Engineer: The target is a bacterial PTS sugar transporter subunit IIB: MKIVAVCGMGIGTSVLLKMNAEKVLNQLGIEADVEAADIGVARGAAQSANIVLTSDELAGELGDVPAKVIIINNFFDLGEITAKISDAVQ

The starting design is an antibody Fv: VH: QVQLVQSGAEVKKPGASVKVSCKASGYNISSRAINWMRQAPGQGLEWMGWIRASLGLTKYADKFQGRVTFTLDTSISTAYMELSRLRSDDTAVYYCARLKVTPYNPAYWGQGTLVTVSS VL: DVVMTQSPLSLPVTLGQPASISCRSSQSLDESNGLNVLHWYLQKPGQSPQLLIYKTSNRYSGVPDRFSGSGSGTDFTLKISRVEAEDVGVYYCMQLNILEITFGQGTKLEIK

Folding the sequences together gives this model.
């Protein structure tokens, strides 16, 4: 499974979302590759991804992509990330 | 209207394998997990695992790890469960189901497939 | 591993009388984040299971209001205020704990 984490505040925030997603995936026992991307390259990266983790605002800028787009409100909230990834699985 | 239709009953000998099909209509089969359950005669429901094909994920219950395989063919909207090295205590009705519940959609269950394992 | 324990396993009831089924989990279920949910199913003779109650207390559309669910933590209850002949079958609680599913043993309801 491939996940793309997209933030608009530069690559540093995307890396933090990636790290938090990796913590959640490890806790869930899910094996996945997580890639951090800024909005400028995110549409290209999303073409081969199963999931995109992003904000509500940036989801609109991505447009239609084949990946499942999951809106994360607080990128530091491991509980939110866990809940939304788990809900998308079923 | 969402519907899951399973393949017909099967009779197998110990040591064989069985492959049960589950054809979905009324939705995109890869968009939600397909769960597999079984029910031995006179017994309760037992969860075997799920497949979430568009995410590239599978989950097998520990009891079945190494004997069960889930696959999905999106071109014919059909999920498959294959159970190998069959034993007599694998005799059961096998169900596929879409278990995600929303206020607008219940769980949807297949009609069940009886698999009988006897010498 | 979450173990779901139902009681009673056999429930003979007189028509028109109330019925109550208990389901206990080995771990607390916190439904507030959607990761740990508890549902109730009825399996009528010769049929696939059908949803009655989702997320502890929500009746699914078309389920009669004589069915109610309650509980929290480790203790959950399904109640039928007045049992009717059509209520005969096996009742299961089902939990989803993150990504794993467990059923209770079932409670067979029959008219005595």
């Amino acid at each position: 499974m491939k996940i793309v984490a997209v933030c608009g505040m530069g690559i540093g925030t995307s890396v933090l979302l990636k790290m938090n997603a990796e913590k959640v995936l490890n806790q869930l026992g899910i094996e996945a590759d997580v890639e951090a991307a800024d909005i400028g390259v995110a549409r290209g990266a999303a073409q081969s991804a199963n999931i995109v983790l992003t904000s509500d605002e940036l989801a609109g800028e991505l447009g239609d992509v084949p990946a499942k787009v999951i809106i994360i409100n607080n990128f530091f909230d491991l509980g939110e990330i866990t809940a939304k990834i788990s809900d998308a699985v079923q | 209207q969402v519907q899951l239709v399973q393949s017909g009953a099967e009779v197998k000998k110990p040591g064989a394998s069985v492959k049960v099909s589950c054809k979905a209509s009324g939705y995109n089969i890869s968009s939600r997990a397909i769960n597999w359950m079984r029910q031995a005669p006179g017994q309760g429901l037992e969860w075997m695992g799920w497949i979430r094909a568009s995410l590239g994920l599978t989950k097998y219950a520990d009891k079945f790890q190494g004997r069960v395989t889930f696959t999905l063919d999106t071109s014919i909207s059909t999920a498959y469960m294959e159970l190998s090295r069959l034993r007599s205590d694998d005799t059961a009705v096998y169900y596929c189901a879409r278990l995600k519940v929303t206020p607008y959609n219940p769980a949807y269950w297949g009609q069940g497939t009886l698999v009988t394992v006897s010498s | 591993d979450v173990v779901m324990t139902q009681s009673p396993l056999s429930l003979p009831v007189t028509l028109g009388q109330p019925a109550s089924i208990s389901c206990r989990s080995s771990q607390s279920l916190d439904e507030s984040n959607g990761l740990n949910v508890l549902h109730w199913y009825l399996q009528k003779p010769g049929q696939s299971p059908q949803l009655l109650i989702y997320k502890t207390s929500n009746r699914y559309s078309g389920v009669p209001d004589r069915f109610s669910g309650s509980g929290s933590g480790t203790d959950f209850t399904l109640k039928i205020s007045r049992v009717e002949a059509e209520d005969v079958g096996v009742y299961y609680c089902m939990q989803l704990n993150i990504l794993e599913i467990t059923f209770g043993q079932g409670t067979k309801l029959e008219i005595k």

With each chain numbered sequentially, how does it sit?

Analyst: The structures and binding effects are all computed rather than measured, and may be mistaken. The antibody surrounds the target's C-terminal end. Heavy-chain Ala33 and Asn35 hydrogen-bond to target Gln90, heavy-chain Trp50, Arg52 and Leu55 gather around target Val89, and heavy-chain Lys100 forms a salt bridge with target Asp87. Light-chain leucines rest against target Ile30, Thr82, Ala83, Val89 and Gln90.

Engineer: What about heavy-chain Arg32 to Pro with Gly56 to Asp? The arginine grazes target Asp87 and Gln90, and the glycine grazes target Asn50.

Analyst: This mutant is a far poorer predicted binder, with no reliable placement on the target. Proline restricts the backbone and aspartate lacks glycine's flexibility, so either could distort a binding loop.

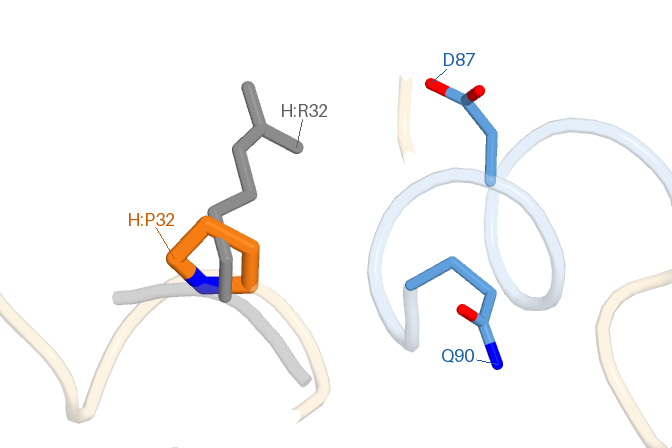
Heavy-chain Arg32 to Pro is overlaid on the earlier pose near target Asp87 and Gln90, with the old side chain gray, the new orange and the target blue. These views use one predicted model apiece and draw its polar contacts as dashes; the text goes by what most predictions agree on, which may be fewer bonds.

Engineer: And heavy-chain Ala33 to Gly with light-chain Asp30 to Leu? The alanine lies against target Gln90 and bonds to its backbone, while the aspartate has no steady contact.

Analyst: The pair is predicted to impair binding severely, and no dependable pose emerges. Glycine may loosen the loop holding target Gln90, though the leucine could also contribute.

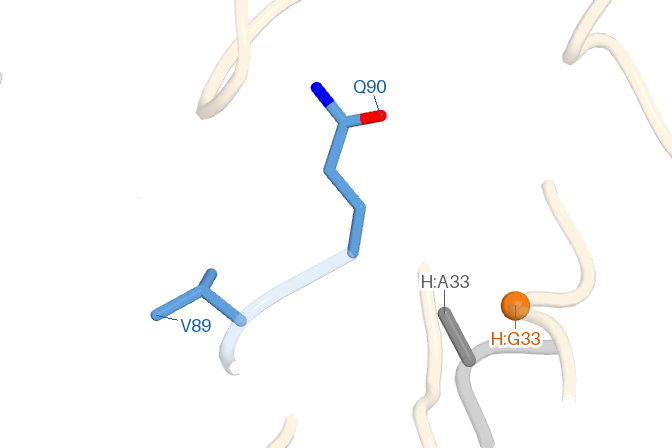
Heavy-chain Ala33 to Gly appears beside target Val89 and Gln90.

Engineer: What of heavy-chain Arg52 to Asn with light-chain Leu96 to Arg? The original arginine hydrogen-bonds to the backbone of target Ala88 and Val89, and the leucine touches target Gln90.

Analyst: This is a far better predicted binder and becomes the best design so far. Heavy-chain Asn52 keeps the bond to target Val89. Light-chain Arg96 still touches target Gln90 and adds a salt bridge to Asp87, although light-chain Leu99 loses its packing. The new charge pair plausibly helps, but neither substitution is tested alone.

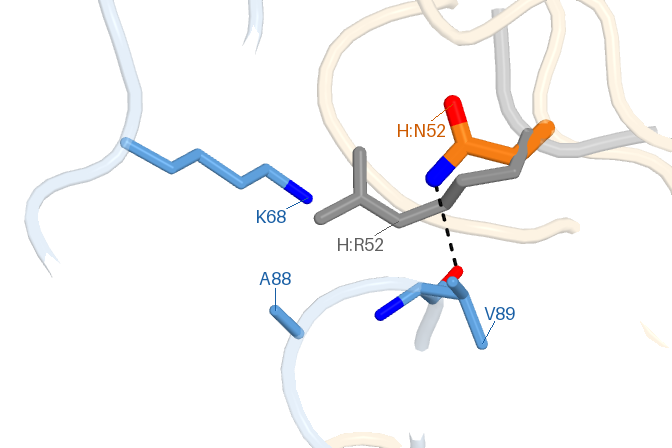
Heavy-chain Arg52 to Asn is shown with target Lys68, Ala88 and Val89.

Engineer: On that design, how about heavy-chain Trp50 to Asn with Lys100 to Thr? The tryptophan covers target Val89, and the lysine contacts target Asp87 and Gln90.

Analyst: The result is a much poorer predicted binder. The asparagine has no steady contact, and the threonine bonds to the backbone of target Gln90, which loses its bonds to heavy-chain Ala33 and Asn35. Heavy-chain Arg32 now pairs with target Asp87, apparently without making up for the lost ring and lysine.

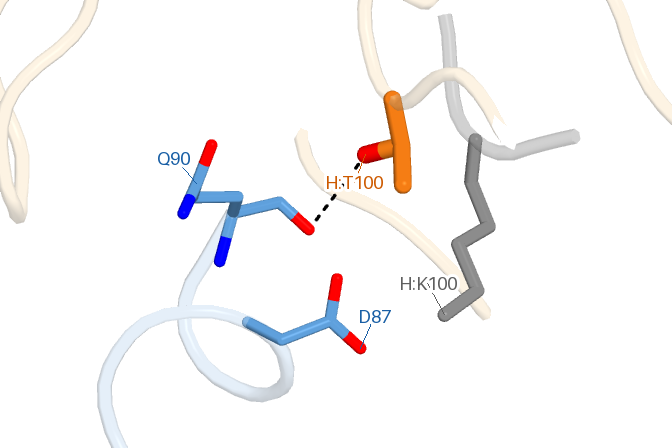
Heavy-chain Lys100 to Thr is drawn with target Asp87 and Gln90.

Engineer: Consider heavy-chain Asn52 to Phe with light-chain Arg96 to Gly. These currently bond to target Val89 and Asp87, respectively.

Analyst: They are predicted to impair binding greatly, leaving the pose uncertain. Neither replacement can make its predecessor's polar contact, which is a likely cause.

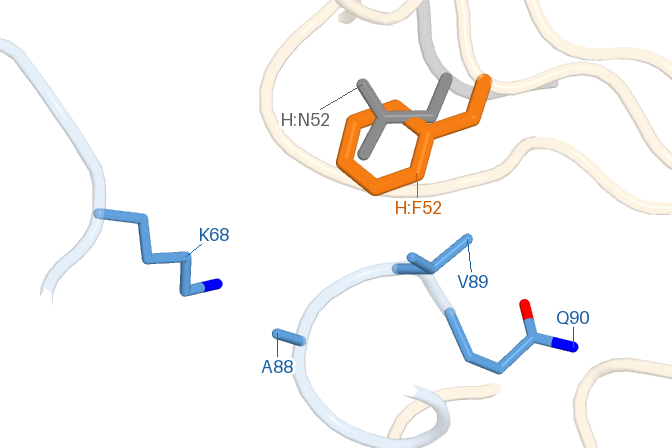
Heavy-chain Asn52 to Phe appears among target Lys68, Ala88, Val89 and Gln90.

Engineer: What about heavy-chain Ala53 to Lys with light-chain Ile98 to Thr? The alanine has no steady contact, and the isoleucine brushes target Leu28 and Ser86.

Analyst: This is a better predicted binder, so both substitutions join the best design so far. The lysine has no steady partner, and the threonine only skims target Leu28, Thr82 and Ser86. Light-chain Leu99 regains contact with target Ile30, so its loop may settle better, but the contacts explain little.

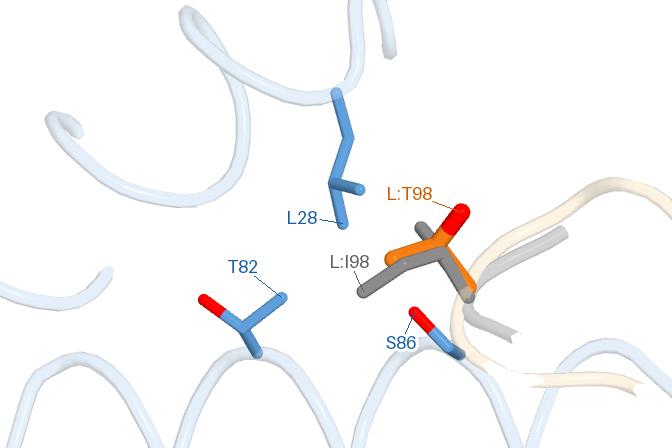
Light-chain Ile98 to Thr is shown with target Leu28, Thr82 and Ser86.

Engineer: And heavy-chain Val101 to Ser with light-chain Asp30 to Leu? Neither original residue steadily touches the target.

Analyst: That mutant is a poorer predicted binder. The replacements make no steady contact either, yet hydrogen bonds disappear between heavy-chain Ser31 and target Lys68, and between heavy-chain Ser54 and target Asn50. The effect seems indirect, perhaps through loop shape.

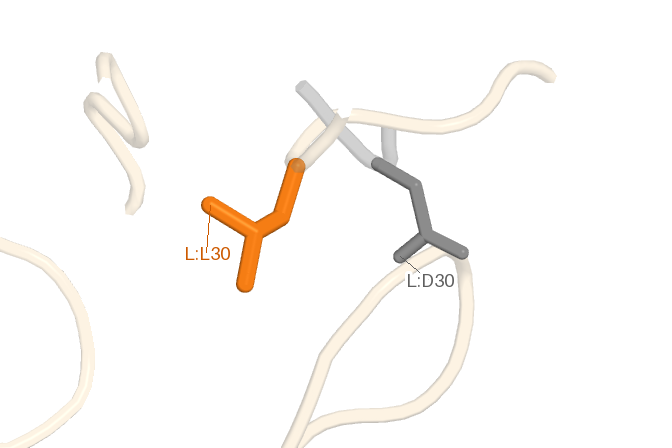
Light-chain Asp30 to Leu is shown with no target residue close enough to draw.

Engineer: Take heavy-chain Ala33 to Gly with light-chain Thr98 to Val. The alanine holds target Gln90, and the threonine skims target Leu28, Thr82 and Ser86.

Analyst: These are predicted to impair binding. Glycine keeps the backbone bond but not the packing, while valine settles against target Leu28 and Ser86. The pose shifts, breaking the bond from heavy-chain Asn35 to target Gln90 and the salt bridge of light-chain Arg96. Those losses probably outweigh the added packing.

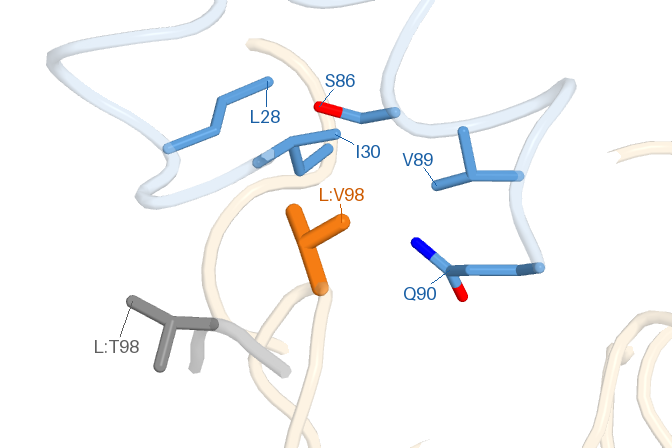
Light-chain Thr98 to Val appears near target Leu28 and Ser86, with the old binder overlaid on the new pose.

Engineer: What of heavy-chain Val101 to Ser with light-chain Leu99 to Asn? The valine has no steady contact, while the leucine lies against target Leu28, Ile30 and Ser86.

Analyst: It is a poorer predicted binder. The serine finds no partner, and the asparagine hydrogen-bonds with target Leu28 and Ser86 but leaves Ile30. A polar amide may suit this largely nonpolar patch less well, though the serine could share the blame.

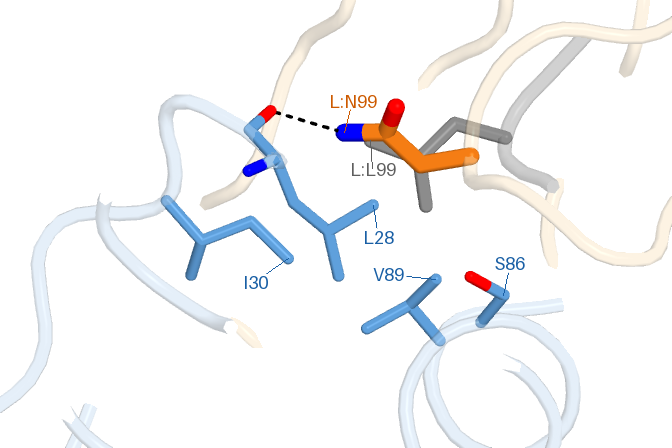
Light-chain Leu99 to Asn is drawn with target Leu28, Ile30, Ser86 and Val89.

Engineer: And light-chain Leu99 to Tyr at that patch, with heavy-chain Asn35 to Leu? The asparagine hydrogen-bonds to target Gln90.

Analyst: Together they are predicted to impair binding severely, with no trustworthy pose. Leucine's side chain cannot supply that hydrogen bond, and tyrosine may crowd the patch.

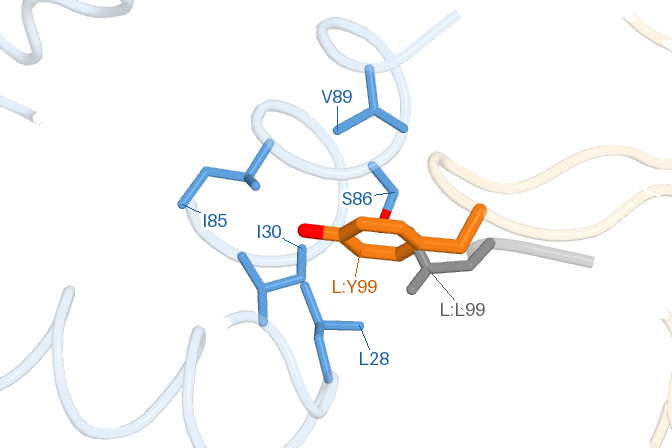
Light-chain Leu99 to Tyr is overlaid on the earlier pose near target Leu28, Ile30 and Ser86.

Engineer: How about heavy-chain Lys100 to Ser with light-chain Arg96 to Phe? Both originals pair with target Asp87 and touch Gln90.

Analyst: This mutant is a far poorer predicted binder. Phenylalanine still meets target Gln90, but serine has no steady contact. Target Asp87 loses both positive partners, which suggests that charge pairing matters here.

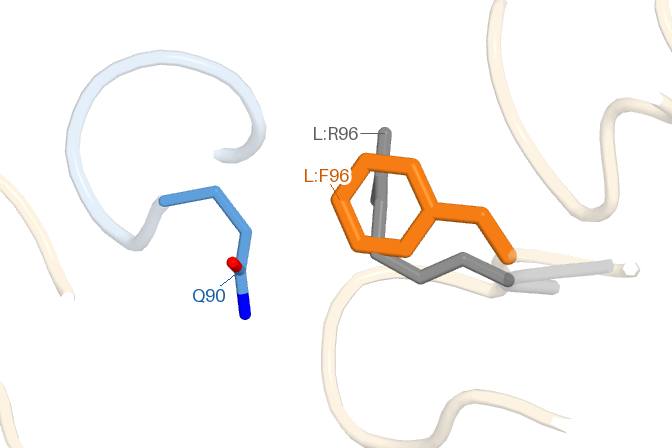
Light-chain Arg96 to Phe appears beside target Gln90, with the old binder overlaid on the new pose.

Engineer: Consider light-chain Thr98 to Leu with Leu99 to Val. The threonine skims the surface near target Leu28, and the original leucine covers target Leu28, Ile30 and Ser86.

Analyst: The substitutions are predicted to impair binding. Both new residues touch target Leu28, and the valine trades target Ile30 for Val89. Heavy-chain Ser31 also loses its bond to target Lys68. Valine's shorter reach may matter, but its effect is not isolated.

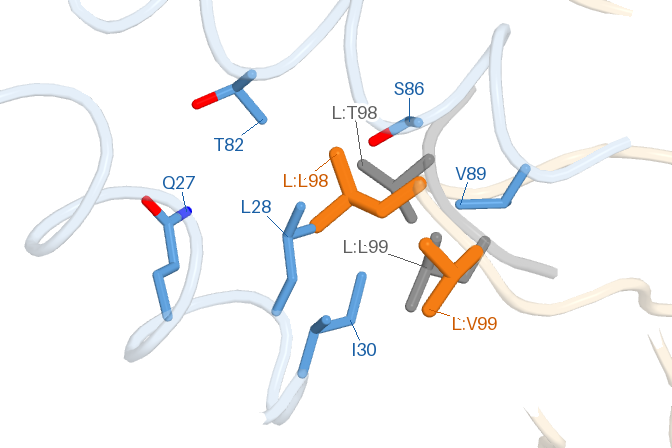
Light-chain Thr98 to Leu and Leu99 to Val are shown near target Leu28, Ile30, Ser86 and Val89.

Engineer: What about heavy-chain Lys100 to Arg with light-chain Thr98 to Ile? The lysine pairs with target Asp87, and the threonine makes only glancing contacts.

Analyst: That gives a poorer predicted binder. Arginine keeps the salt bridge and adds a bond to the backbone of target Asp87, while isoleucine rests on target Leu28. These contacts do not explain the decline.

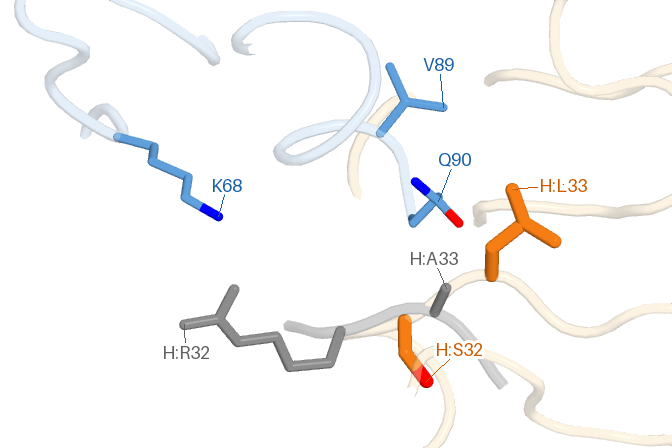
Heavy-chain Ala33 to Leu and Arg32 to Ser are drawn with target Lys68, Val89 and Gln90.

Engineer: Before that mutant in the sequence comes heavy-chain Arg32 to Ser with Ala33 to Leu, made on the same design. Both originals touch target Gln90, and the arginine sits near the like-charged target Lys68. How do the two mutants compare?

Analyst: This one is predicted to impair binding greatly, a larger setback than heavy-chain Lys100 to Arg with light-chain Thr98 to Ile. The serine only grazes target Gln90, and the leucine touches target Val89 and Gln90 without the backbone bond. Heavy-chain Asn35 loses its hydrogen bond and light-chain Arg96 its salt bridge, so leucine's bulk may displace the target's tail.

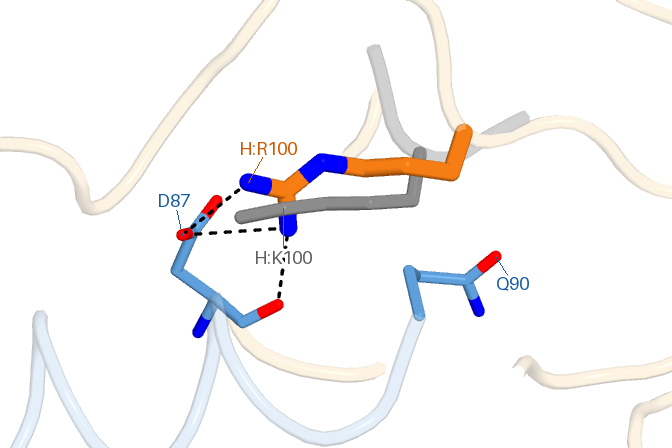
Heavy-chain Lys100 to Arg is drawn with target Asp87 and Gln90.

Engineer: And heavy-chain Lys100 to Asn with light-chain Asn33 to Ile? The lysine contacts target Asp87 and Gln90, and the original asparagine touches target Glu80.

Analyst: This is a poorer predicted binder. The replacements still touch target Gln90 and Glu80, respectively, but the lysine's salt bridge goes, along with the hydrogen bonds of heavy-chain Ser31 and Ser54. The missing charge is a likely contributor.

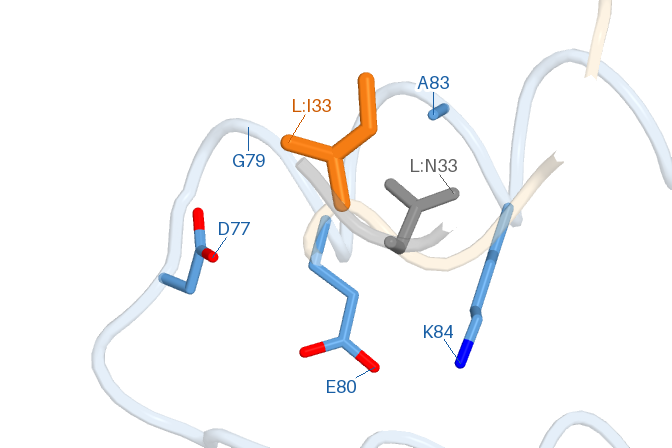
Light-chain Asn33 to Ile appears near target Gly79, Glu80 and Ala83.

Engineer: Take heavy-chain Arg32 to Leu with light-chain Leu35 to Gln. The arginine lies by target Lys68 and Gln90, and the original leucine against target Ala83 and Lys84.

Analyst: They are predicted to impair binding. The new leucine keeps contact with target Gln90, but glutamine has no steady partner, and heavy-chain Ser31 loses its bond. Lost packing on the helix may outweigh any relief of charge repulsion.

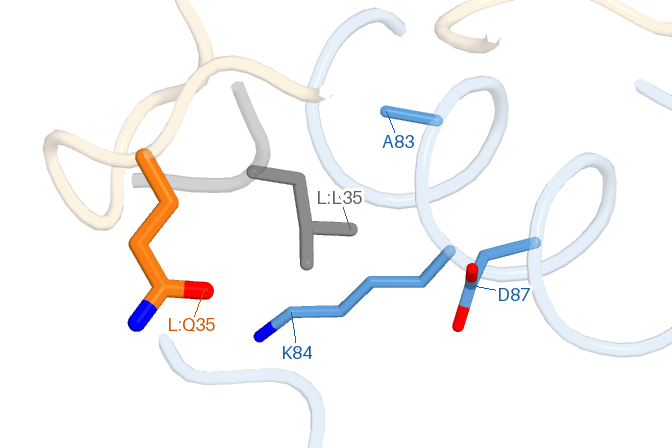
Light-chain Leu35 to Gln is shown with target Ala83, Lys84 and Asp87.

Engineer: What of heavy-chain Lys53 to Ala with light-chain Asn33 to Asp? The lysine has no steady contact, and the asparagine touches target Glu80.

Analyst: The mutant is a poorer predicted binder. Aspartate stays against target Glu80, where like charges may repel, and light-chain Leu35 slips off target Ala83. Removing the lysine could also matter indirectly.

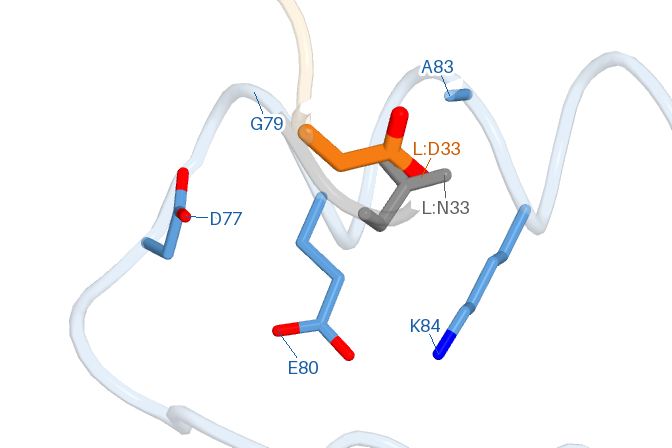
Light-chain Asn33 to Asp is drawn near target Asp77, Glu80 and Lys84.

Engineer: How about heavy-chain Arg32 to Thr with heavy-chain Leu99 to His? The arginine rests on target Gln90, which the leucine just brushes.

Analyst: This pair is predicted to impair binding severely, and no reliable pose results. Histidine might disturb the space around target Gln90, but there are no contacts to confirm that.

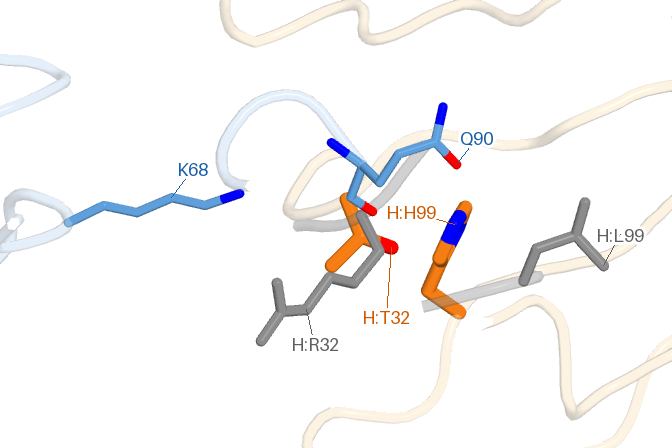
Heavy-chain Arg32 to Thr and Leu99 to His are overlaid on the earlier pose near target Lys68 and Gln90.

Engineer: Which design is best overall?

Analyst: The one carrying heavy-chain Arg52 to Asn and Ala53 to Lys, plus light-chain Leu96 to Arg and Ile98 to Thr. It is a far better predicted binder than the start, with moderate confidence in its modelled interface. Its sequence is: VH: QVQLVQSGAEVKKPGASVKVSCKASGYNISSRAINWMRQAPGQGLEWMGWINKSLGLTKYADKFQGRVTFTLDTSISTAYMELSRLRSDDTAVYYCARLKVTPYNPAYWGQGTLVTVSS VL: DVVMTQSPLSLPVTLGQPASISCRSSQSLDESNGLNVLHWYLQKPGQSPQLLIYKTSNRYSGVPDRFSGSGSGTDFTLKISRVEAEDVGVYYCMQRNTLEITFGQGTKLEIK

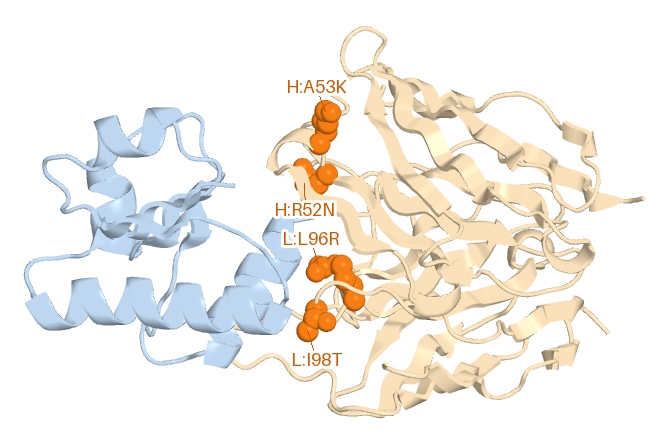
The whole final complex has the target pale blue, the binder pale orange and the side chains that differ from the start as orange spheres.

Engineer: So what does this target want from a binder?

Analyst: The substitutions come in pairs, so individual roles are inferred. The predictions favor positive partners for target Asp87, namely heavy-chain Lys100 and light-chain Arg96. For target Gln90, they favor small heavy-chain Ala33 and hydrogen-bonding Asn35, with Arg32 alongside. At target Val89, heavy-chain Asn52 holds the backbone while Trp50, Leu55 and Leu57 provide nonpolar cover. Light-chain Leu35 suits the helix at target Ala83, and light-chain Leu99 suits the patch at target Leu28 and Ile30.

They disfavor removing those positive charges, crowding target Gln90, making those light-chain leucines polar, or placing an acid beside target Glu80. Extra contacts alone do not ensure better predicted binding, especially when they cost the bonds holding the target's C-terminal end.